Q: A leucine sits on a loop between helices of the target, a DUF1016 N-terminal domain-containing protein from Capnocytophaga. The binder facing it is a nanobody.

Target: MKKEVTLQESLITDLRTLINEARNKVALIVNTEITLLYWHIGKRINEEVLGNQRAEYGKQIVSTLSTQLTKEYGRGFELRNLRRMMQFAELFPDFQIVAPLARQLSWSLNSPHEPSCTSNYRK

Starting nanobody: QVQLVESGGGLVQAGGSLRLSCAASGFTSRIIGMYWYRQAPGKEREWVAAISNSGSDTRYADSVKGRFTISRDNAKNTVYLQMNSLKPEDTAVYYCNVRLWDDNDDLEDYWGQGTQVTVSA

How are mutations judged?

A: Each variant is compared with the current lead, initially the starting nanobody. All structures and binding effects are predictions from modelled interfaces, not measurements. Numbering is sequential, not by antibody convention, and every mutation is in the binder.

Q: Take Ile51→Lys, Ser54→Tyr and Arg59→Ala in CDR2. Ile51 grazes that leucine, target Leu50, Arg59 rests against it, and Ser54 hydrogen-bonds to target Glu90. Is this a better binder?

A: No, it is predicted to be far poorer, with no reliable pose. Tyrosine may be too bulky for serine's place, and alanine too short to cover the leucine.

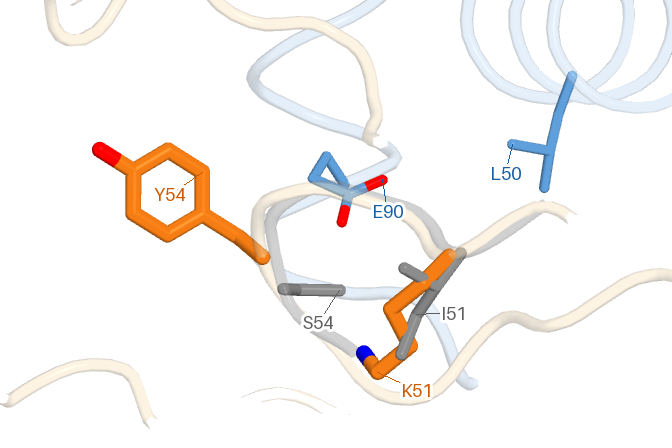
Ser54→Tyr and Ile51→Lys overlaid on the earlier pose near target Leu50 and Glu90, with old side chains gray, new ones orange and target residues blue. These views use one predicted model apiece and draw its polar contacts as dashes; the text counts only contacts that most of the models share.

Q: Consider Ser54→Leu, Asp57→Glu and Asp102→Tyr. Ser54 bonds to target Glu90, Asp57 lies against target Leu50, and Asp102 has no stable partner. Better, worse or a tie?

A: Much worse, by prediction, and no convincing complex forms. Losing serine's small, hydrogen-bonding side chain is one possible cause.

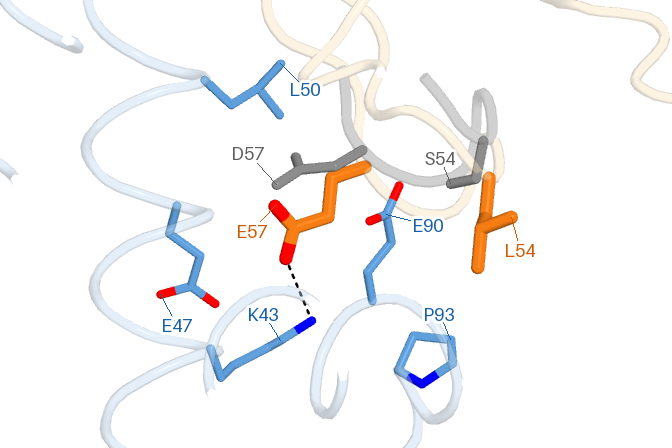
Asp57→Glu and Ser54→Leu beside target Glu47, Leu50 and Glu90.

Q: With Ser52→Leu, Arg59→His and Asp109→Gly, does affinity stay intact? Ser52 brushes target Leu50 and Glu90, Arg59 leans on that leucine, and Asp109 skims target Ala55 and Glu56.

A: No, predicted affinity drops sharply, and the binder's placement is uncertain. Leucine may crowd CDR2, while histidine lacks arginine's reach.

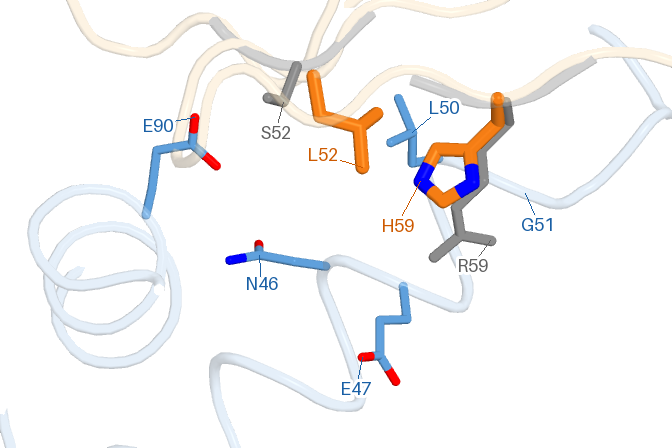
Arg59→His and Ser52→Leu overlaid on the earlier pose near target Leu50 and Glu90.

Q: Ile32 in CDR1 lightly touches target Val49 and Met86, Ser52 target Leu50 and Glu90, and Asn104 target Leu79. Is the variant with Ile32→Phe, Ser52→Tyr and Asn104→Arg worse at binding?

A: Yes, it is predicted to be worse. Without a trustworthy pose the cause is unclear, though bulk at 52 is again a suspect.

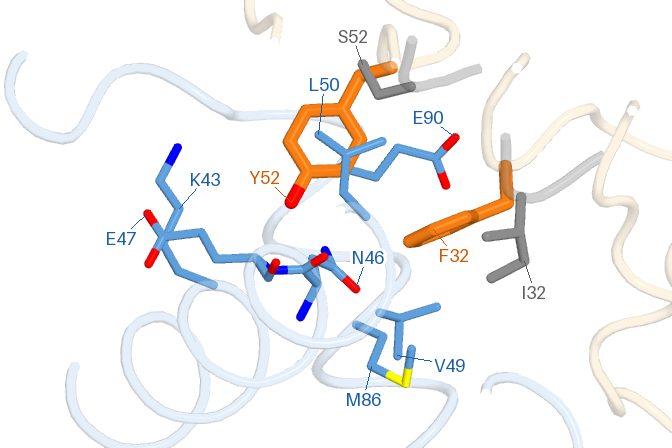
Ile32→Phe and Ser52→Tyr near target Val49, Leu50, Met86 and Glu90.

Q: Are Ile32→Phe, Ser52→Asn and Glu108→Asp harmful or helpful? Ile32 and Ser52 make those same light contacts, and Glu108 hardly reaches target Lys59.

A: Helpful, the prediction says, and this becomes the current lead. Phe32 settles against target Asn46, Val49 and Leu50, Asn52 meets that leucine, and Asp108 forms a salt bridge with target Lys59. Binder Trp101 also gains a hydrogen bond to target Glu90. The ring probably covers the hydrophobic patch better, but since the previous variant has it too, its companions evidently matter.

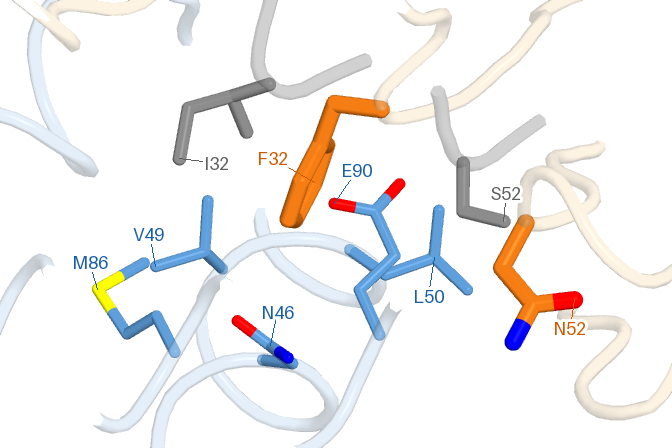
Ile32→Phe and Ser52→Asn with target Asn46, Val49 and Leu50.

Q: Do Ile51→Gln, Asp106→Trp and Leu107→Tyr make a better binder? Ile51 grazes target Leu50. In CDR3, Asp106 forms a salt bridge with target Arg83, and Leu107 brushes target Val49 and Lys59.

A: No, the predictions are on par, so the current lead stays. Trp106 spreads over target Lys59, Val62, Leu79 and Arg83, Tyr107 meets target Gly58 and Lys59, and Gln51 remains peripheral. The added packing may merely offset the lost salt bridge and the hydrogen bonds lost by binder Trp101 and Asp105.

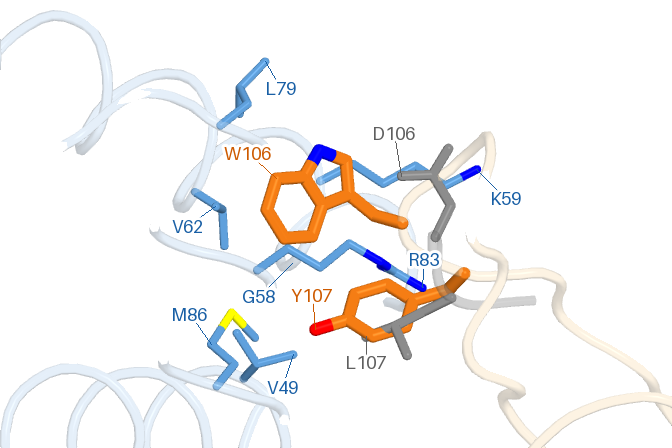
Asp106→Trp and Leu107→Tyr with target Lys59, Val62, Leu79 and Arg83.

Q: How would you label Arg30→Met, Asn104→Tyr and Leu107→Gln? Arg30 forms a salt bridge with target Glu90, Asn104 skims target Arg83, and Leu107 target Val49 and Lys59.

A: Worse, as modelled. Met30 touches target Leu91, while Tyr104 and Gln107 find no lasting partner. Binder Asp106 also loses its salt bridge, so polar contacts seem to be given up for little in return.

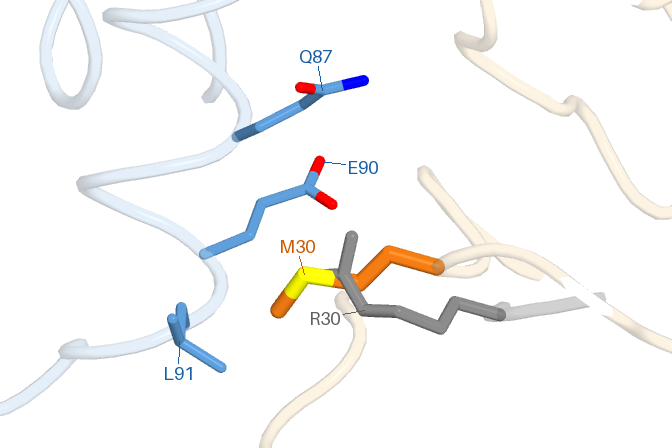
Arg30→Met near target Gln87, Glu90 and Leu91.

Q: Does affinity survive Arg30→Lys, Arg99→Tyr and Asp105→Pro? Arg30 pairs with target Glu90, Arg99 rests on target Ala55, and Asp105 hydrogen-bonds to target Gln87.

A: No, predicted affinity falls. Tyr99 lies against target Gly58 and bonds to the backbone of target Lys59, but Lys30 and Pro105 disengage. Keeping a positive charge at 30 apparently isn't enough to hold the glutamate, and proline cannot replace aspartate's hydrogen bond.

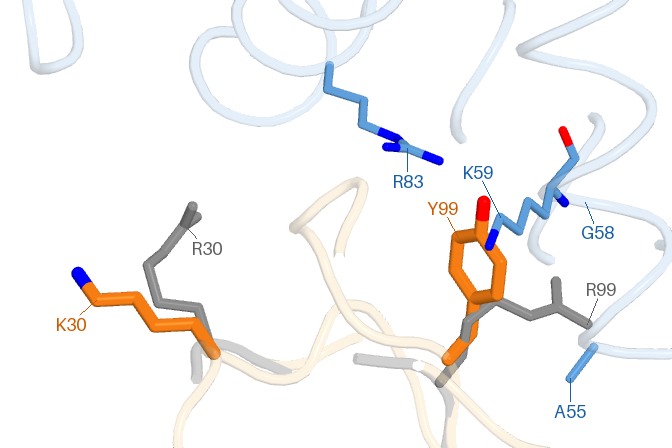
Arg99→Tyr and Arg30→Lys, with the old binder overlaid on the new pose and target Ala55, Gly58 and Lys59 drawn.

Q: Is the variant with Trp101→Phe, Asp102→Asn and Asp109→Asn a worse binder? Trp101 covers target Met86, Gln87 and Glu90, bonding to the last. Asp102 has no regular contact, and Asp109 sits against target Ala55.

A: No, it is predicted to be better and becomes the current lead. Phe101 keeps the packing without the bond, and Asn102 stays free. Asn109 hydrogen-bonds to target Glu56 and the backbone of target Ala55, while binder Asn53 picks up target Glu90. Replacing an acid with a hydrogen-bond donor plausibly suits the nearby glutamate, though no mutation is isolated.

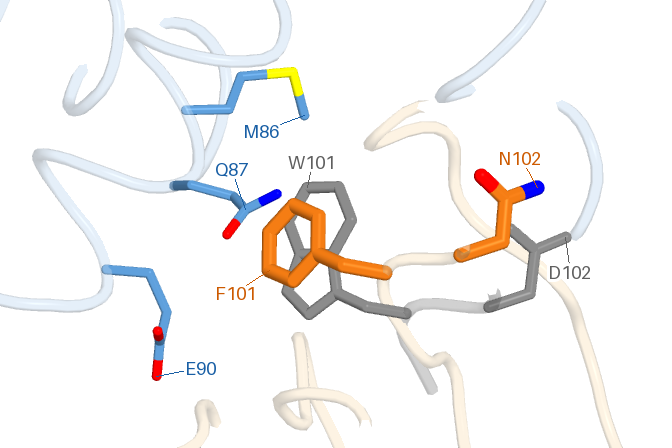
Trp101→Phe and Asp102→Asn with target Met86, Gln87 and Glu90.

Q: Do Phe32→Leu, Asp57→Thr and Asp108→Glu help or harm? Phe32 covers target Asn46, Val49 and Leu50. Asp57 touches that leucine near the like-charged target Glu47, and Asp108 now lacks a steady partner.

A: They harm predicted binding greatly. Leu32 no longer reaches target Leu50, Thr57 still does, and Glu108 only grazes target Lys59. Binder Arg30 and Asn53 lose their bonds to target Glu90. These losses seem to outweigh any relief of charge repulsion.

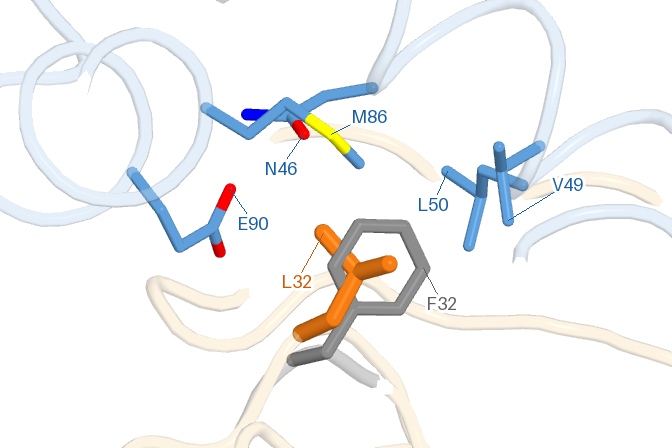
Phe32→Leu beside target Asn46, Val49 and Leu50.

Q: Would Phe101→Glu, Asp105→Lys and Asp106→Ser give a better binder? Phe101 lies on target Met86, Gln87 and Glu90. Asp105 and Asp106 form salt bridges with target Arg80 and Arg83, respectively.

A: No, a far poorer one is predicted. Glu101 just hydrogen-bonds to target Gln87, Lys105 bonds to target Arg83 through its own backbone, and Ser106 hardly makes contact. Likely costs are the missing ring and a positive charge at 105 facing arginines.

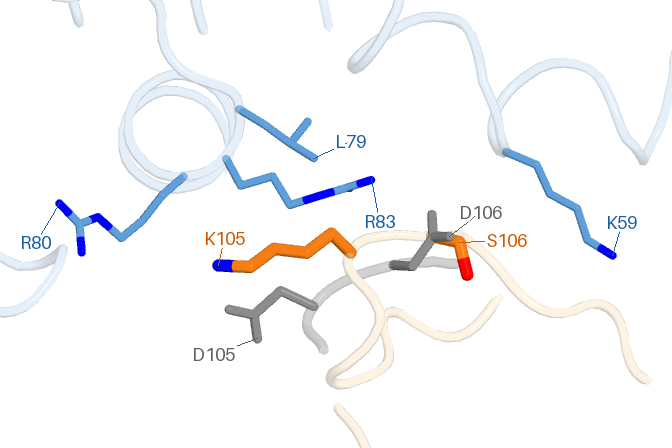
Asp105→Lys and Asp106→Ser near target Arg80 and Arg83, with the old binder overlaid on the new pose.

Q: Arg99 rests on target Ala55, and Asp105 and Asp106 hold those target arginines. Are Arg99→Phe, Asp105→Tyr and Asp106→Tyr better, worse or tied?

A: Far worse in the prediction, with no dependable pose. A ring at 106 was tolerated earlier, so suspicion falls more on losing Asp105 or Arg99.

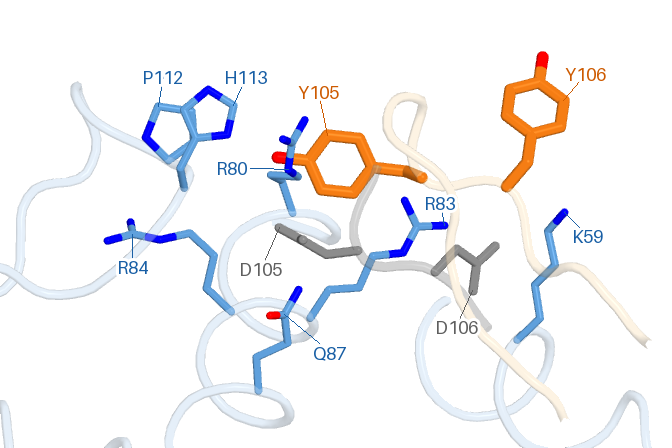
Asp105→Tyr and Asp106→Tyr overlaid on the earlier pose near target Arg80, Arg83 and Gln87.

Q: Do Arg30→Gly, Ser54→Val and Phe101→Ile preserve affinity? Arg30 contacts target Glu90 and Leu91, Ser54 now touches target Pro93, and Phe101 covers target Met86, Gln87 and Glu90.

A: No, predicted affinity falls steeply, and no clear binding mode emerges. Glycine cannot form the salt bridge, and branched isoleucine may be a poor substitute for a flat ring.

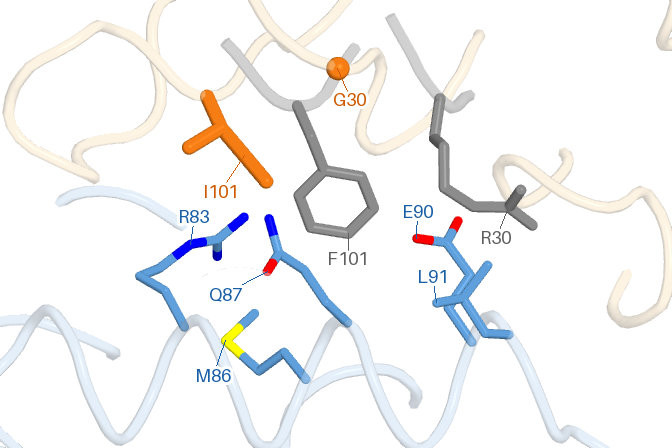
Phe101→Ile and Arg30→Gly near target Met86, Gln87, Glu90 and Leu91.

Q: Is binding worse with Ser29→Asp, Tyr35→Asn, Phe101→Trp and Asp106→Arg? Ser29 has no stable contact, Tyr35 leans on target Leu50, Phe101 on target Met86, Gln87 and Glu90, and Asp106 pairs with target Arg83.

A: No, it is predicted to be better, making this the current lead. The pose shifts: Trp101 lies on target Arg83 and Met86, Arg106 on target Leu79, Asn35 grazes target Gly51, and Asp29 stays free. Binder Phe32 gains target Met86, and framework Trp47 gains target Gly51. The smaller residue at 35 may let the target loop sit closer. The salt bridges from 30 and 106 both vanish, so neither appears essential.

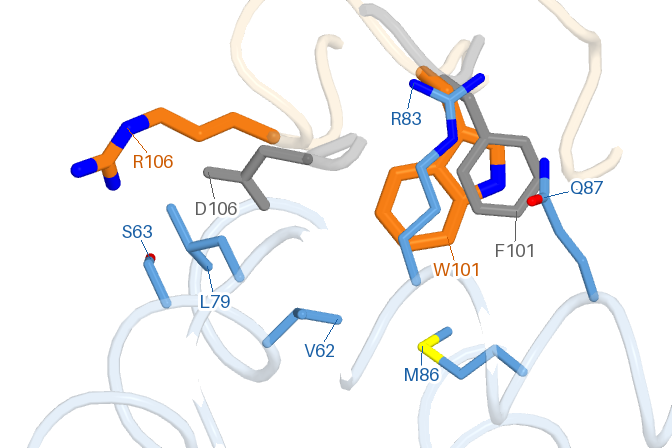
Phe101→Trp and Asp106→Arg near target Leu79, Arg83 and Met86, with the old binder overlaid on the new pose.

Q: Are Ala50→Pro, Arg59→Lys and Asn97→Asp helpful or harmful? Binder Ala50 and Arg59 both touch target Leu50, and Asn97 brushes target Ala55.

A: Harmful, according to the prediction. Pro50 keeps the leucine contact, Lys59 moves to target Gly51, and Asp97 disengages. Binder Trp47 loses target Gly51 and Asn52, suggesting a looser hold on the loop.

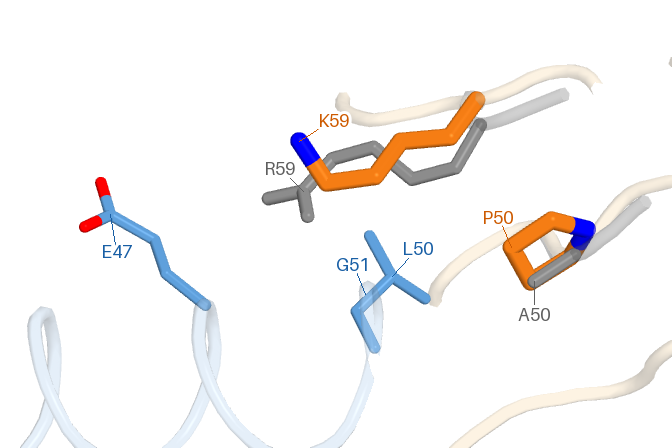
Arg59→Lys and Ala50→Pro with target Glu47, Leu50 and Gly51.

Q: Do Phe32→Arg, Ser54→Pro and Arg106→Lys make a better binder? Phe32 covers target Asn46, Val49, Leu50 and Met86, Ser54's backbone bonds to target Glu90, and Arg106 touches target Leu79.

A: No, it is predicted to be much poorer. Arg32 gains a hydrogen bond to target Asn46 and a salt bridge with target Glu90, but gives up the hydrophobic packing, probably a bad trade. Pro54 touches the glutamate yet has no backbone NH to donate. Lys106 keeps its predecessor's contact.

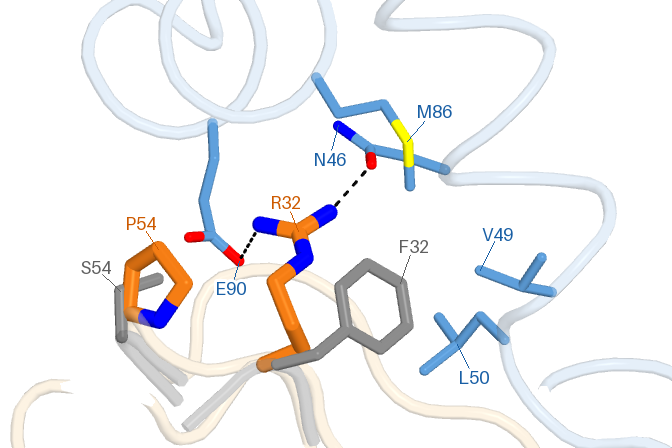
Phe32→Arg and Ser54→Pro with target Asn46, Val49, Leu50, Met86 and Glu90.

Q: Which design comes out best overall?

A: The current lead, carrying Ser29→Asp, Ile32→Phe, Tyr35→Asn, Ser52→Asn, Asp102→Asn, Asp106→Arg, Glu108→Asp and Asp109→Asn, with Trp101 restored. It is predicted to bind far better than the start, with moderate confidence in the interface.

Its sequence: QVQLVESGGGLVQAGGSLRLSCAASGFTDRIFGMNWYRQAPGKEREWVAAINNSGSDTRYADSVKGRFTISRDNAKNTVYLQMNSLKPEDTAVYYCNVRLWNDNDRLDNYWGQGTQVTVSA

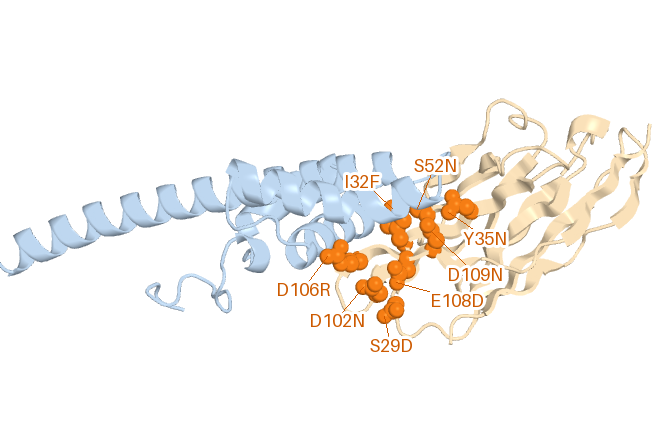
The final complex, with the target pale blue, the binder pale orange and side chains that differ from the start as orange spheres.

Q: What does this target want from a binder?

A: Mutations come in groups, so single preferences are inferences. The predictions favor enclosing target Leu50 with binder Phe32, Ala50, Asn52, Asp57 and Arg59, while Tyr37, Trp47 and Arg99 hold the adjoining loop. They favor an aromatic ring at 101 over target Met86, an acid at 105 facing target Arg80 and Arg83, a small hydrogen-bonding serine at 54 beside target Glu90, and a neutral donor at 109 by target Ala55 and Glu56. They disfavor bulk at 52, replacing Ser54, Arg59, Arg99 or Asp105, and trading the rings at 32 or 101 for aliphatic or charged side chains.